Target, cytochrome c from Alteromonas (possibly a single domain of it): MEIASSPAQPVEVTLAKSLTVNPRDVLTRYGCQGCHQVQGAGGTLGPSLDNVISEKGRAFFLRKVKEPQFNNSSSTMPQMPITDDELEALAEFLSSI

Starting binder, a nanobody of 126 residues: QVQLVESGGGLVQAGGSLRLSCAASGRSLIFYDVGWFRQAPGKEREIVGAIIVNTGKIYYADSVRGRVTISRDYAQNTVYLQMNSLKPEDTAVYYCAAAEVTDKDSVFTLETFDYWGQGTQVTVSS

Here is the predicted structure of the unmutated complex.
Amino acid sequence: MEIASSPAQPVEVTLAKSLTVNPRDVLTRYGCQGCHQVQGAGGTLGPSLDNVISEKGRAFFLRKVKEPQFNNSSSTMPQMPITDDELEALAEFLSSI
Amino acid sequence: QVQLVESGGGLVQAGGSLRLSCAASGRSLIFYDVGWFRQAPGKEREIVGAIIVNTGKIYYADSVRGRVTISRDYAQNTVYLQMNSLKPEDTAVYYCAAAEVTDKDSVFTLETFDYWGQGTQVTVSS
Repeated sequence: MEIASSPAQPVEVTLAKSLTVNPRDVLTRYGCQGCHQVQGAGGTLGPSLDNVISEKGRAFFLRKVKEPQFNNSSSTMPQMPITDDELEALAEFLSSI
Repeated sequence: QVQLVESGGGLVQAGGSLRLSCAASGRSLIFYDVGWFRQAPGKEREIVGAIIVNTGKIYYADSVRGRVTISRDYAQNTVYLQMNSLKPEDTAVYYCAAAEVTDKDSVFTLETFDYWGQGTQVTVSS
């Protein structure tokens, strides 16, 4: 059975109720705005994060943060000890702006 | 490569509840669509529900909607299937499966699930 024609029904996603992880604290903790702009604030060494989800997709963003060199072996973006729940919270935030 | 191990199956009376676990090793499940599937004797494998990376949403099959909840524990790299109001027709081997998602336009299909656990038996007695 192929499910490609089945709609992904909009159900409430319990993103571990990201209530315990504030995405702006994640940005600060890992220094993301040292190189990236978020809503007009931050450095310009890397691309703005405002449209990364809409332009590259959620899957790309998650992987880029965890494995910065996966798409470019010469990338200077550091690999950070971000936890999966912190990263999920950040992805949800960037999807909403 | 990700490896998946299901647990939590067993015998339960109709109307009861059971929580299945899918523990992953080798890579974080945040990179994968993660699905729960089941196969009753003599029947084809069918989807129960799935976490979809590119939407951040959870899909549930109509036959179980309202009776199951999929959730995850990020620190344990584990996905759960909570099943309530169990019926004898829920008797099946339950499988956890994962499909790596690489771009924003990936289509959710059963054919992309390349990584499977060995399954856990759920038996619902009347």

The site combines a helical face of the target, including Arg58, Ala59, Leu62, Arg63, Lys66 and the acidic Asp84, Asp85, Glu88 and Glu92, with a short strand from Glu12 to Thr14 and nearby loops. At the start, the binder's CDR1 and CDR2 loops meet this face, while parts of CDR3 reach the target's N-terminus. Residues are numbered sequentially along each chain, not by an antibody scheme. Every structure and binding outcome here is a computed prediction, not a measurement. Each trial mutates the running best, initially the starting binder, and is compared with it.

Trial 1. Do Gly56→Gln and Phe108→Ser together help or harm binding?

Prediction: They harm it. In CDR2, Gly56 only grazes target Leu15 and Arg58, whereas glutamine rests against both and hydrogen-bonds to target Glu92. In CDR3, Phe108 has no lasting contact, while serine forms a backbone hydrogen bond with target Ile3. These gains do not explain the decline, though the phenylalanine may support the binder's own loop. Neither mutation is kept.

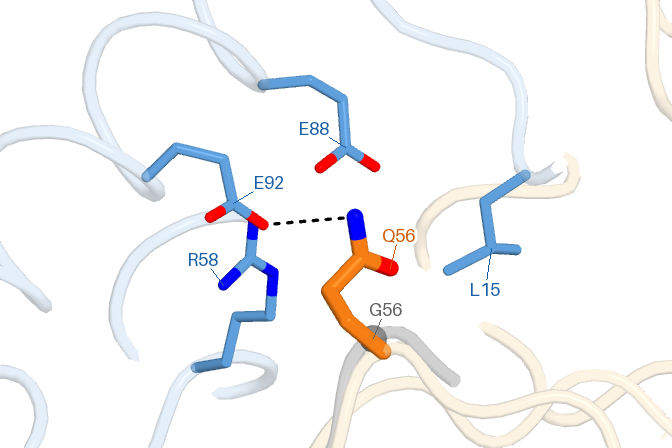
Binder Gly56→Gln near target Leu15, Arg58, Glu88 and Glu92, with the old side chain gray, the new one orange and target residues blue. Each close-up shows one of several predicted models, with close polar atoms joined by dashes; a bond that most other predictions lack is treated as absent in the text.

Trial 2. Is the variant with Arg27→Pro and Asn54→Leu worth pursuing for binding?

Prediction: No, it binds far worse. Arg27 in CDR1 forms a salt bridge with target Glu67, and Asn54 in CDR2 hydrogen-bonds to the backbone of target Ala59. The variant cannot be placed reliably on the target, so its contacts are unknown. Neither new side chain can supply those polar interactions, and proline also constrains the backbone, so either could be responsible. Both are discarded.

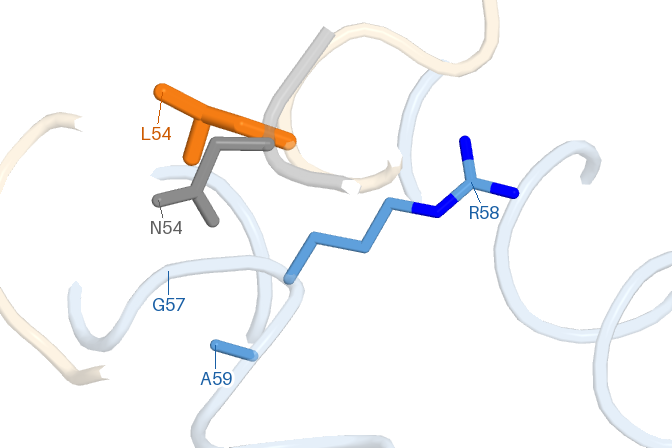
Binder Asn54→Leu near target Gly57, Arg58 and Ala59.

Trial 3. Should the variant with Asn54→Glu, Gly56→Arg and Tyr59→Arg be considered a downgrade from the running best?

Prediction: No, an upgrade. Where Asn54 bonds to the backbone of target Ala59, glutamate bonds to the backbones of both Arg58 and Ala59. Its negative charge plausibly suits the exposed NH groups at the start of a helix. Arg56 turns glycine's faint contact into salt bridges with target Glu88 and Glu92 and hydrogen bonds to the Leu15 and Ala16 backbone, despite lying near the target's positive Arg58. Binder Arg59 lies against target Glu12, where tyrosine merely brushed Val11.

The binder also repositions, bringing its Ile30 against target Leu62 and Leu87. No single mutation can take the credit, and all three enter the running best.

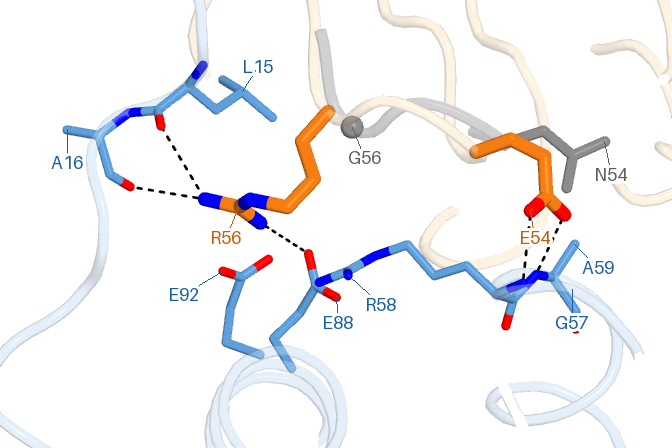
Binder Gly56→Arg and Asn54→Glu with target Leu15, Ala16, Gly57, Arg58, Ala59, Glu88 and Glu92.

Trial 4. Do Ser28→Arg and Val101→Ala leave binding better or worse than the running best?

Prediction: Better. In CDR1, serine's hydrogen bond to target Asp84 becomes an arginine salt bridge. In CDR3, alanine gives up most of valine's contact with target Ala59. Salt bridges also appear from binder Lys57 to target Glu12 and from binder Arg72 to target Glu88. Improved charge pairing is a likely reason for the gain, although the mutations are not tested separately. Both are carried forward.

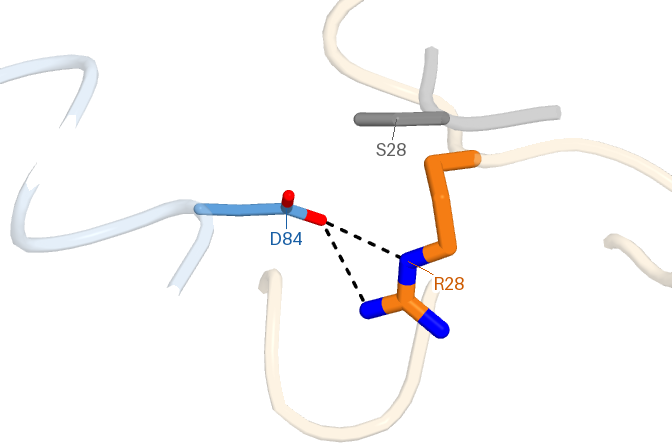
Binder Ser28→Arg beside target Asp84.

Trial 5. Is Ile58→Trp a gain-of-affinity mutation?

Prediction: No, it reduces affinity sharply. Ile58 in CDR2 sits against target Val13 and Leu15 and pairs its backbone with that of Val13. Tryptophan still touches both residues, but the pairing disappears and the binder shifts. Binder Arg56 and Arg65 also lose hydrogen bonds to the backbone of target Leu15 and Gln9, respectively. The large ring probably prevents the backbones from approaching closely. Ile58 stays.

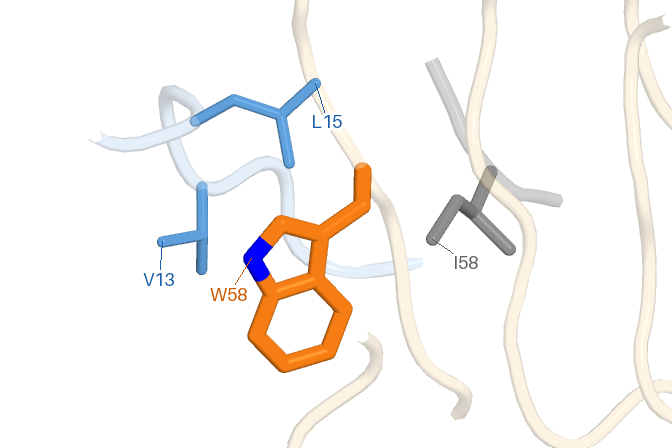
Binder Ile58→Trp beside target Val13 and Leu15.

Trial 6. Does Thr109→Ser help or harm binding?

Prediction: Neither, really. This CDR3 position makes no lasting target contact with either residue, so removing a methyl group apparently costs little. The running best is unchanged.

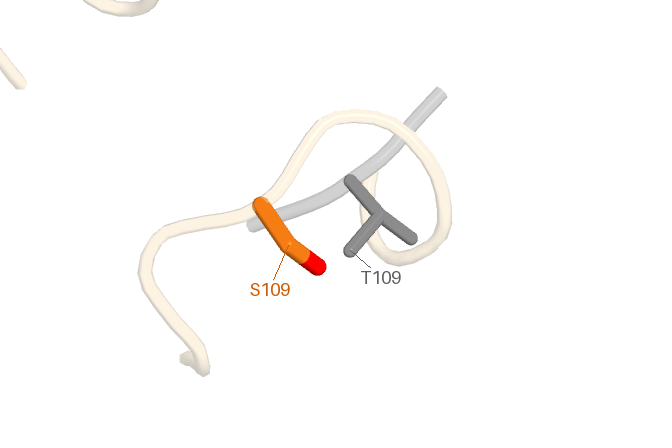
Binder Thr109→Ser, with no target residue close enough to draw.

Trial 7. Is the variant with Ile51→Trp and Ile58→Phe worth pursuing for binding?

Prediction: No, it binds worse. Position 51 in CDR2 trades a glancing contact with target Leu15 for one with Glu88. Phe58 only skims target Ala8 and Val13, losing isoleucine's backbone pairing and its contact with Leu15. The binder moves, and its Arg56 loses its hydrogen bonds to target Leu15. This echoes trial 5 and suggests that aromatic rings fit poorly at 58, although Trp51 may contribute. Neither is kept.

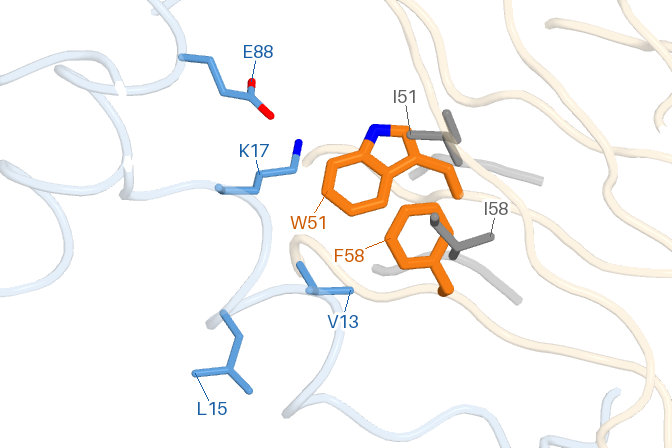
Binder Ile58→Phe and Ile51→Trp with target Val13, Leu15, Lys17 and Glu88.

Trial 8. Is the variant with Arg27→Lys and Arg56→Ser a downgrade from the running best?

Prediction: Yes, a downgrade. Lys27 keeps the positive charge but not arginine's salt bridge to target Glu67. Ser56 retains the backbone pairing with target Leu15 and hydrogen-bonds to target Arg58, but it is short and neutral, and the bridges to Glu88 and Glu92 vanish. Binder Lys57 also loses its bridge to target Glu12. Lost charge pairing probably explains the decline, and both arginines stay.

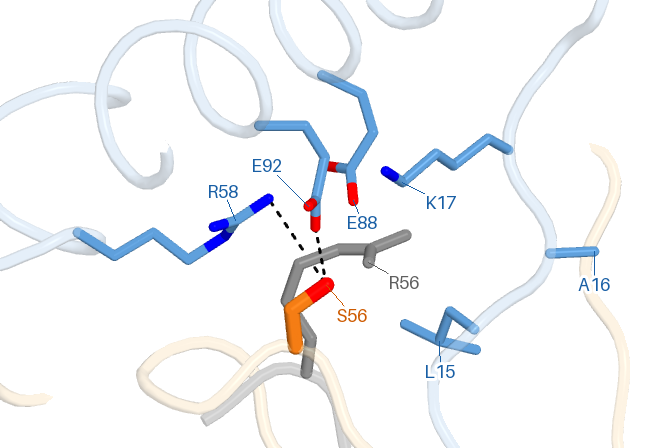
Binder Arg56→Ser among target Leu15, Ala16, Lys17, Arg58, Glu88 and Glu92.

Trial 9. Does Phe31→Leu leave binding better or worse than the running best?

Prediction: Better. Phe31 in CDR1 lies against target Arg63, Lys66 and Glu67. Leucine keeps Arg63 and Lys66 but exchanges Glu67 for the hydrophobic Leu62, and the backbone of binder Gly66 gains a hydrogen bond to target Gln9. The smaller, branched side chain may fit more comfortably between Leu62 and the nonpolar stems of Arg63 and Lys66. This mutation earns the gain alone and joins the running best.

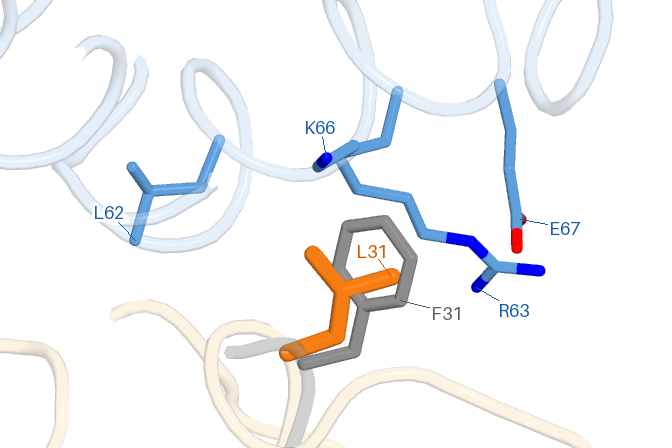
Binder Phe31→Leu with target Leu62, Arg63, Lys66 and Glu67.

Trial 10. Do Thr55→Ser and Val107→Ile together bring a gain of affinity?

Prediction: No, affinity is about unchanged. Neither position 55 in CDR2 nor 107 in CDR3 engages the target consistently, before or after these conservative changes. They are not adopted.

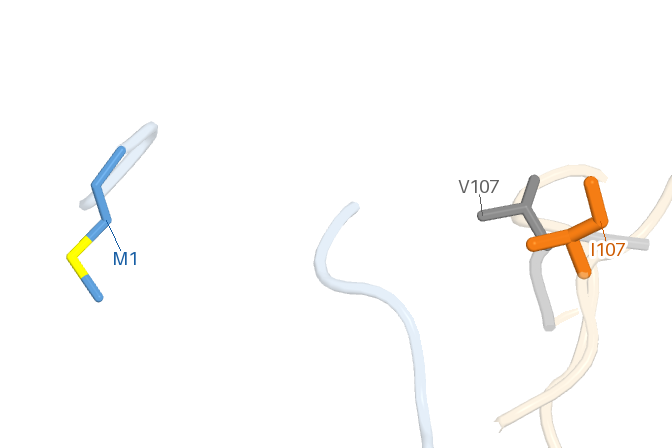
Binder Val107→Ile near target Met1.

Trial 11. Do Arg27→Asn, Ile30→Val and Asp103→Trp together help or harm binding?

Prediction: They harm it. Asn27 only brushes target Glu67, without arginine's salt bridge. In CDR1, the shorter Val30 keeps target Leu62 and Asp84 but exchanges the hydrophobic Leu87 for Glu88. In CDR3, Asp103 grazes target Ala59, and tryptophan adds only faint contact with Lys56 and Gly57. The lost bridge and reduced hydrophobic contact are plausible causes that this trial cannot separate. None of the three is kept.

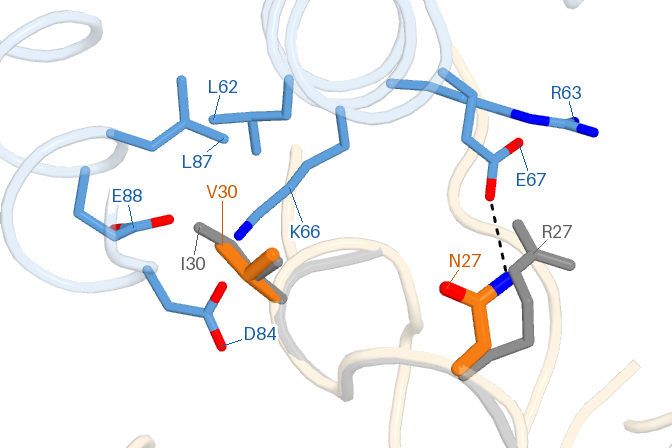
Binder Ile30→Val and Arg27→Asn with target Leu62, Arg63, Lys66, Glu67, Asp84, Leu87 and Glu88.

Trial 12. Is the Lys104→Ile variant worth pursuing for binding?

Prediction: Not for binding, which is about unchanged. Lys104 in CDR3 touches target Glu55 and Lys56 in the starting binder, but has no lasting contact in the running best, and isoleucine makes none either. The hydrogen bond from binder Gly66 to target Gln9 disappears without evident cost. Lys104 stays.

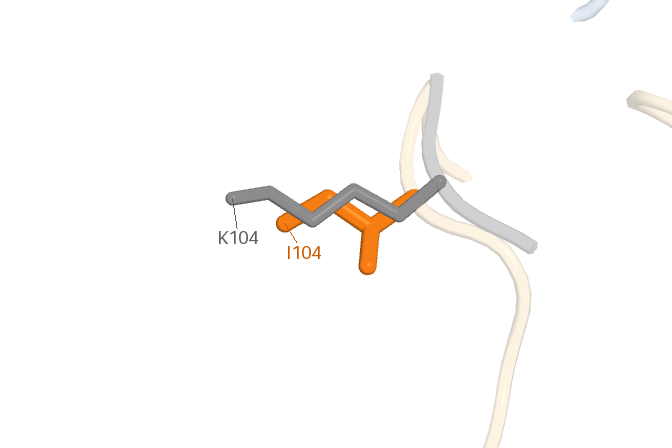
Binder Lys104→Ile, with no target residue within drawing range.

Trial 13. Should the Glu111→Asp variant be considered a downgrade from the running best?

Prediction: No, essentially a lateral move. The mutation shortens a CDR3 side chain while preserving its charge, and neither form holds on to the target. Glu111 stays.

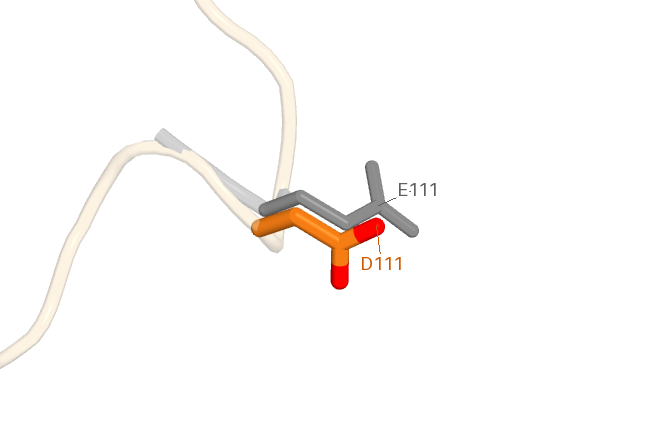
Binder Glu111→Asp, with no target residue near enough to show.

Trial 14. Does Thr55→Ser alone leave binding better or worse than the running best?

Prediction: Neither; binding looks about equal. As in trial 10, position 55 has no persistent contact with either side chain, even though its neighbors 54 and 56 engage the target closely. Thr55 stays.

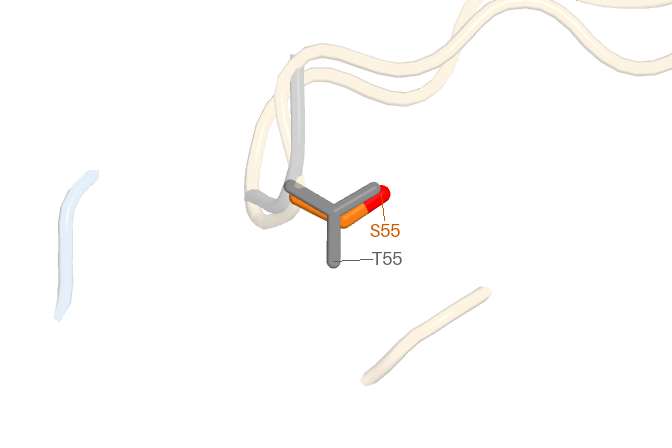
Binder Thr55→Ser, with no target residue close enough to appear.

Trial 15. Is Val34→Thr a gain-of-affinity mutation?

Prediction: No, affinity stays about the same. This CDR1 position has no regular target contact, and threonine preserves valine's branched shape. Binder Arg59 lies less closely against target Glu12, apparently without consequence. Val34 stays.

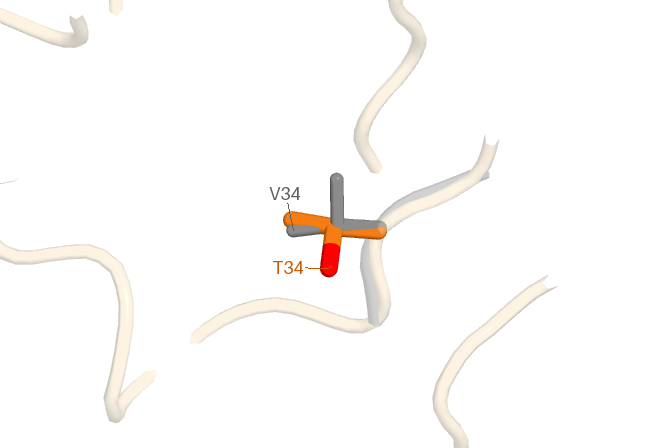
Binder Val34→Thr, with no target residue close enough to draw.

Trial 16. Do Arg56→Lys and Lys57→His together help or harm binding?

Prediction: They harm it. Lys56 keeps the salt bridge to target Glu92 and contact with Arg58, but loses Glu88 and the hydrogen bonds to Leu15 and Ala16. Histidine at 57, usually uncharged, gives up lysine's bridge to target Glu12. The binder shifts, its Ile58 no longer pairs with target Val13, and its Arg59 also releases Glu12. Arginine's broad guanidinium group may bridge partners that lysine cannot, though His57 could equally drive the loss. Both mutations are discarded.

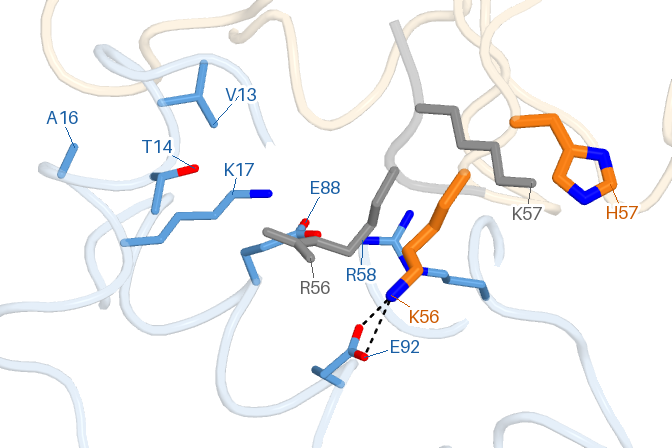
Binder Arg56→Lys and Lys57→His with target Val13, Thr14, Ala16, Lys17, Arg58, Glu88 and Glu92.

Trial 17. Is the variant with Arg28→Asn and Thr109→Trp worth pursuing for binding?

Prediction: No, it binds far worse. Asn28 still touches target Asp84, but a neutral hydrogen bond replaces the salt bridge, roughly reversing that change in trial 4. Position 109 makes no lasting contact as threonine or tryptophan. The lost charge pair is the visible suspect, but it may not explain so large a drop, and the bulky tryptophan could disturb CDR3. Neither is kept.

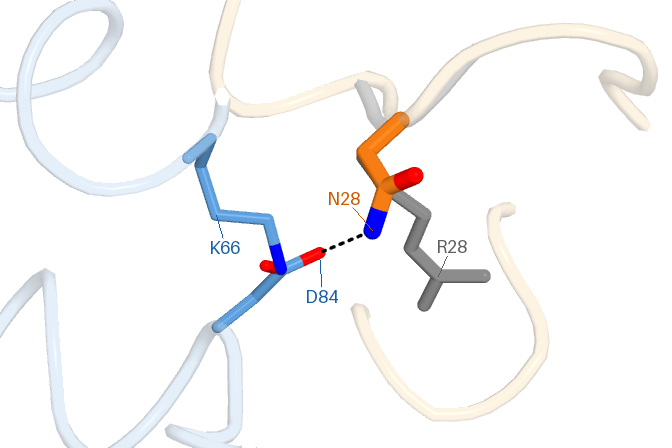
Binder Arg28→Asn near target Lys66 and Asp84.

The best design overall comes from trial 9 and carries Ser28→Arg, Phe31→Leu, Asn54→Glu, Gly56→Arg, Tyr59→Arg and Val101→Ala. It is predicted to bind far better than the starting binder, with a confidently modelled interface.

Final sequence: QVQLVESGGGLVQAGGSLRLSCAASGRRLILYDVGWFRQAPGKEREIVGAIIVETRKIRYADSVRGRVTISRDYAQNTVYLQMNSLKPEDTAVYYCAAAEATDKDSVFTLETFDYWGQGTQVTVSS

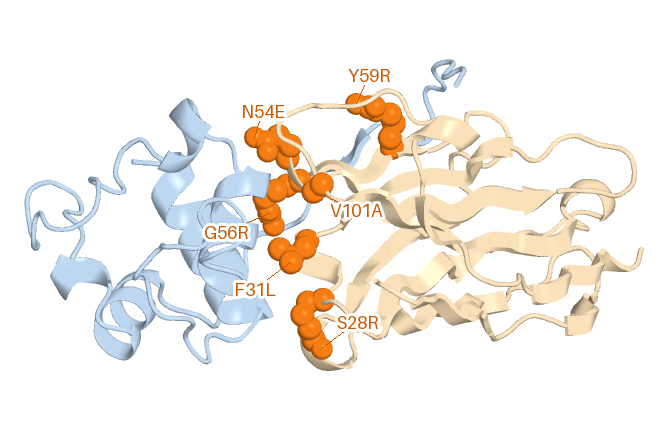
The final complex, with the target pale blue, the binder pale orange and side chains that differ from the start as orange spheres.

For this target, the predictions favor an interface carried mainly by CDR1 and CDR2, with positive side chains facing the target's acids. Binder Arg27 pairs with Glu67, Arg28 with Asp84, Arg56 with Glu88 and Glu92, and Lys57 and Arg59 with Glu12. They also favor a hydrogen-bond acceptor such as glutamate at binder position 54, facing the backbone of target Arg58 and Ala59. Medium-sized aliphatic residues suit the nonpolar spots: binder Ile30 and Leu31 around target Leu62, and Ile58 against target Leu15, where its backbone can pair with Val13. The binder's framework adds support, with Tyr60, Arg65 and Gly66 along target Gln9 to Val11, and Arg72 and Tyr74 at target Glu88. In CDR3, Glu100 bridges to target Arg63.

The predictions argue against aromatic rings at binder position 58 and prefer leucine to phenylalanine at 31. They also discourage replacing the arginines at 27, 28 and 56, even with lysine at 27 or 56, although that evidence comes from combined mutations. The changes to serine at 55 and 109, threonine at 34, isoleucine at 104 and 107, and aspartate at 111 all lie outside the stable contacts and offer no predicted gain.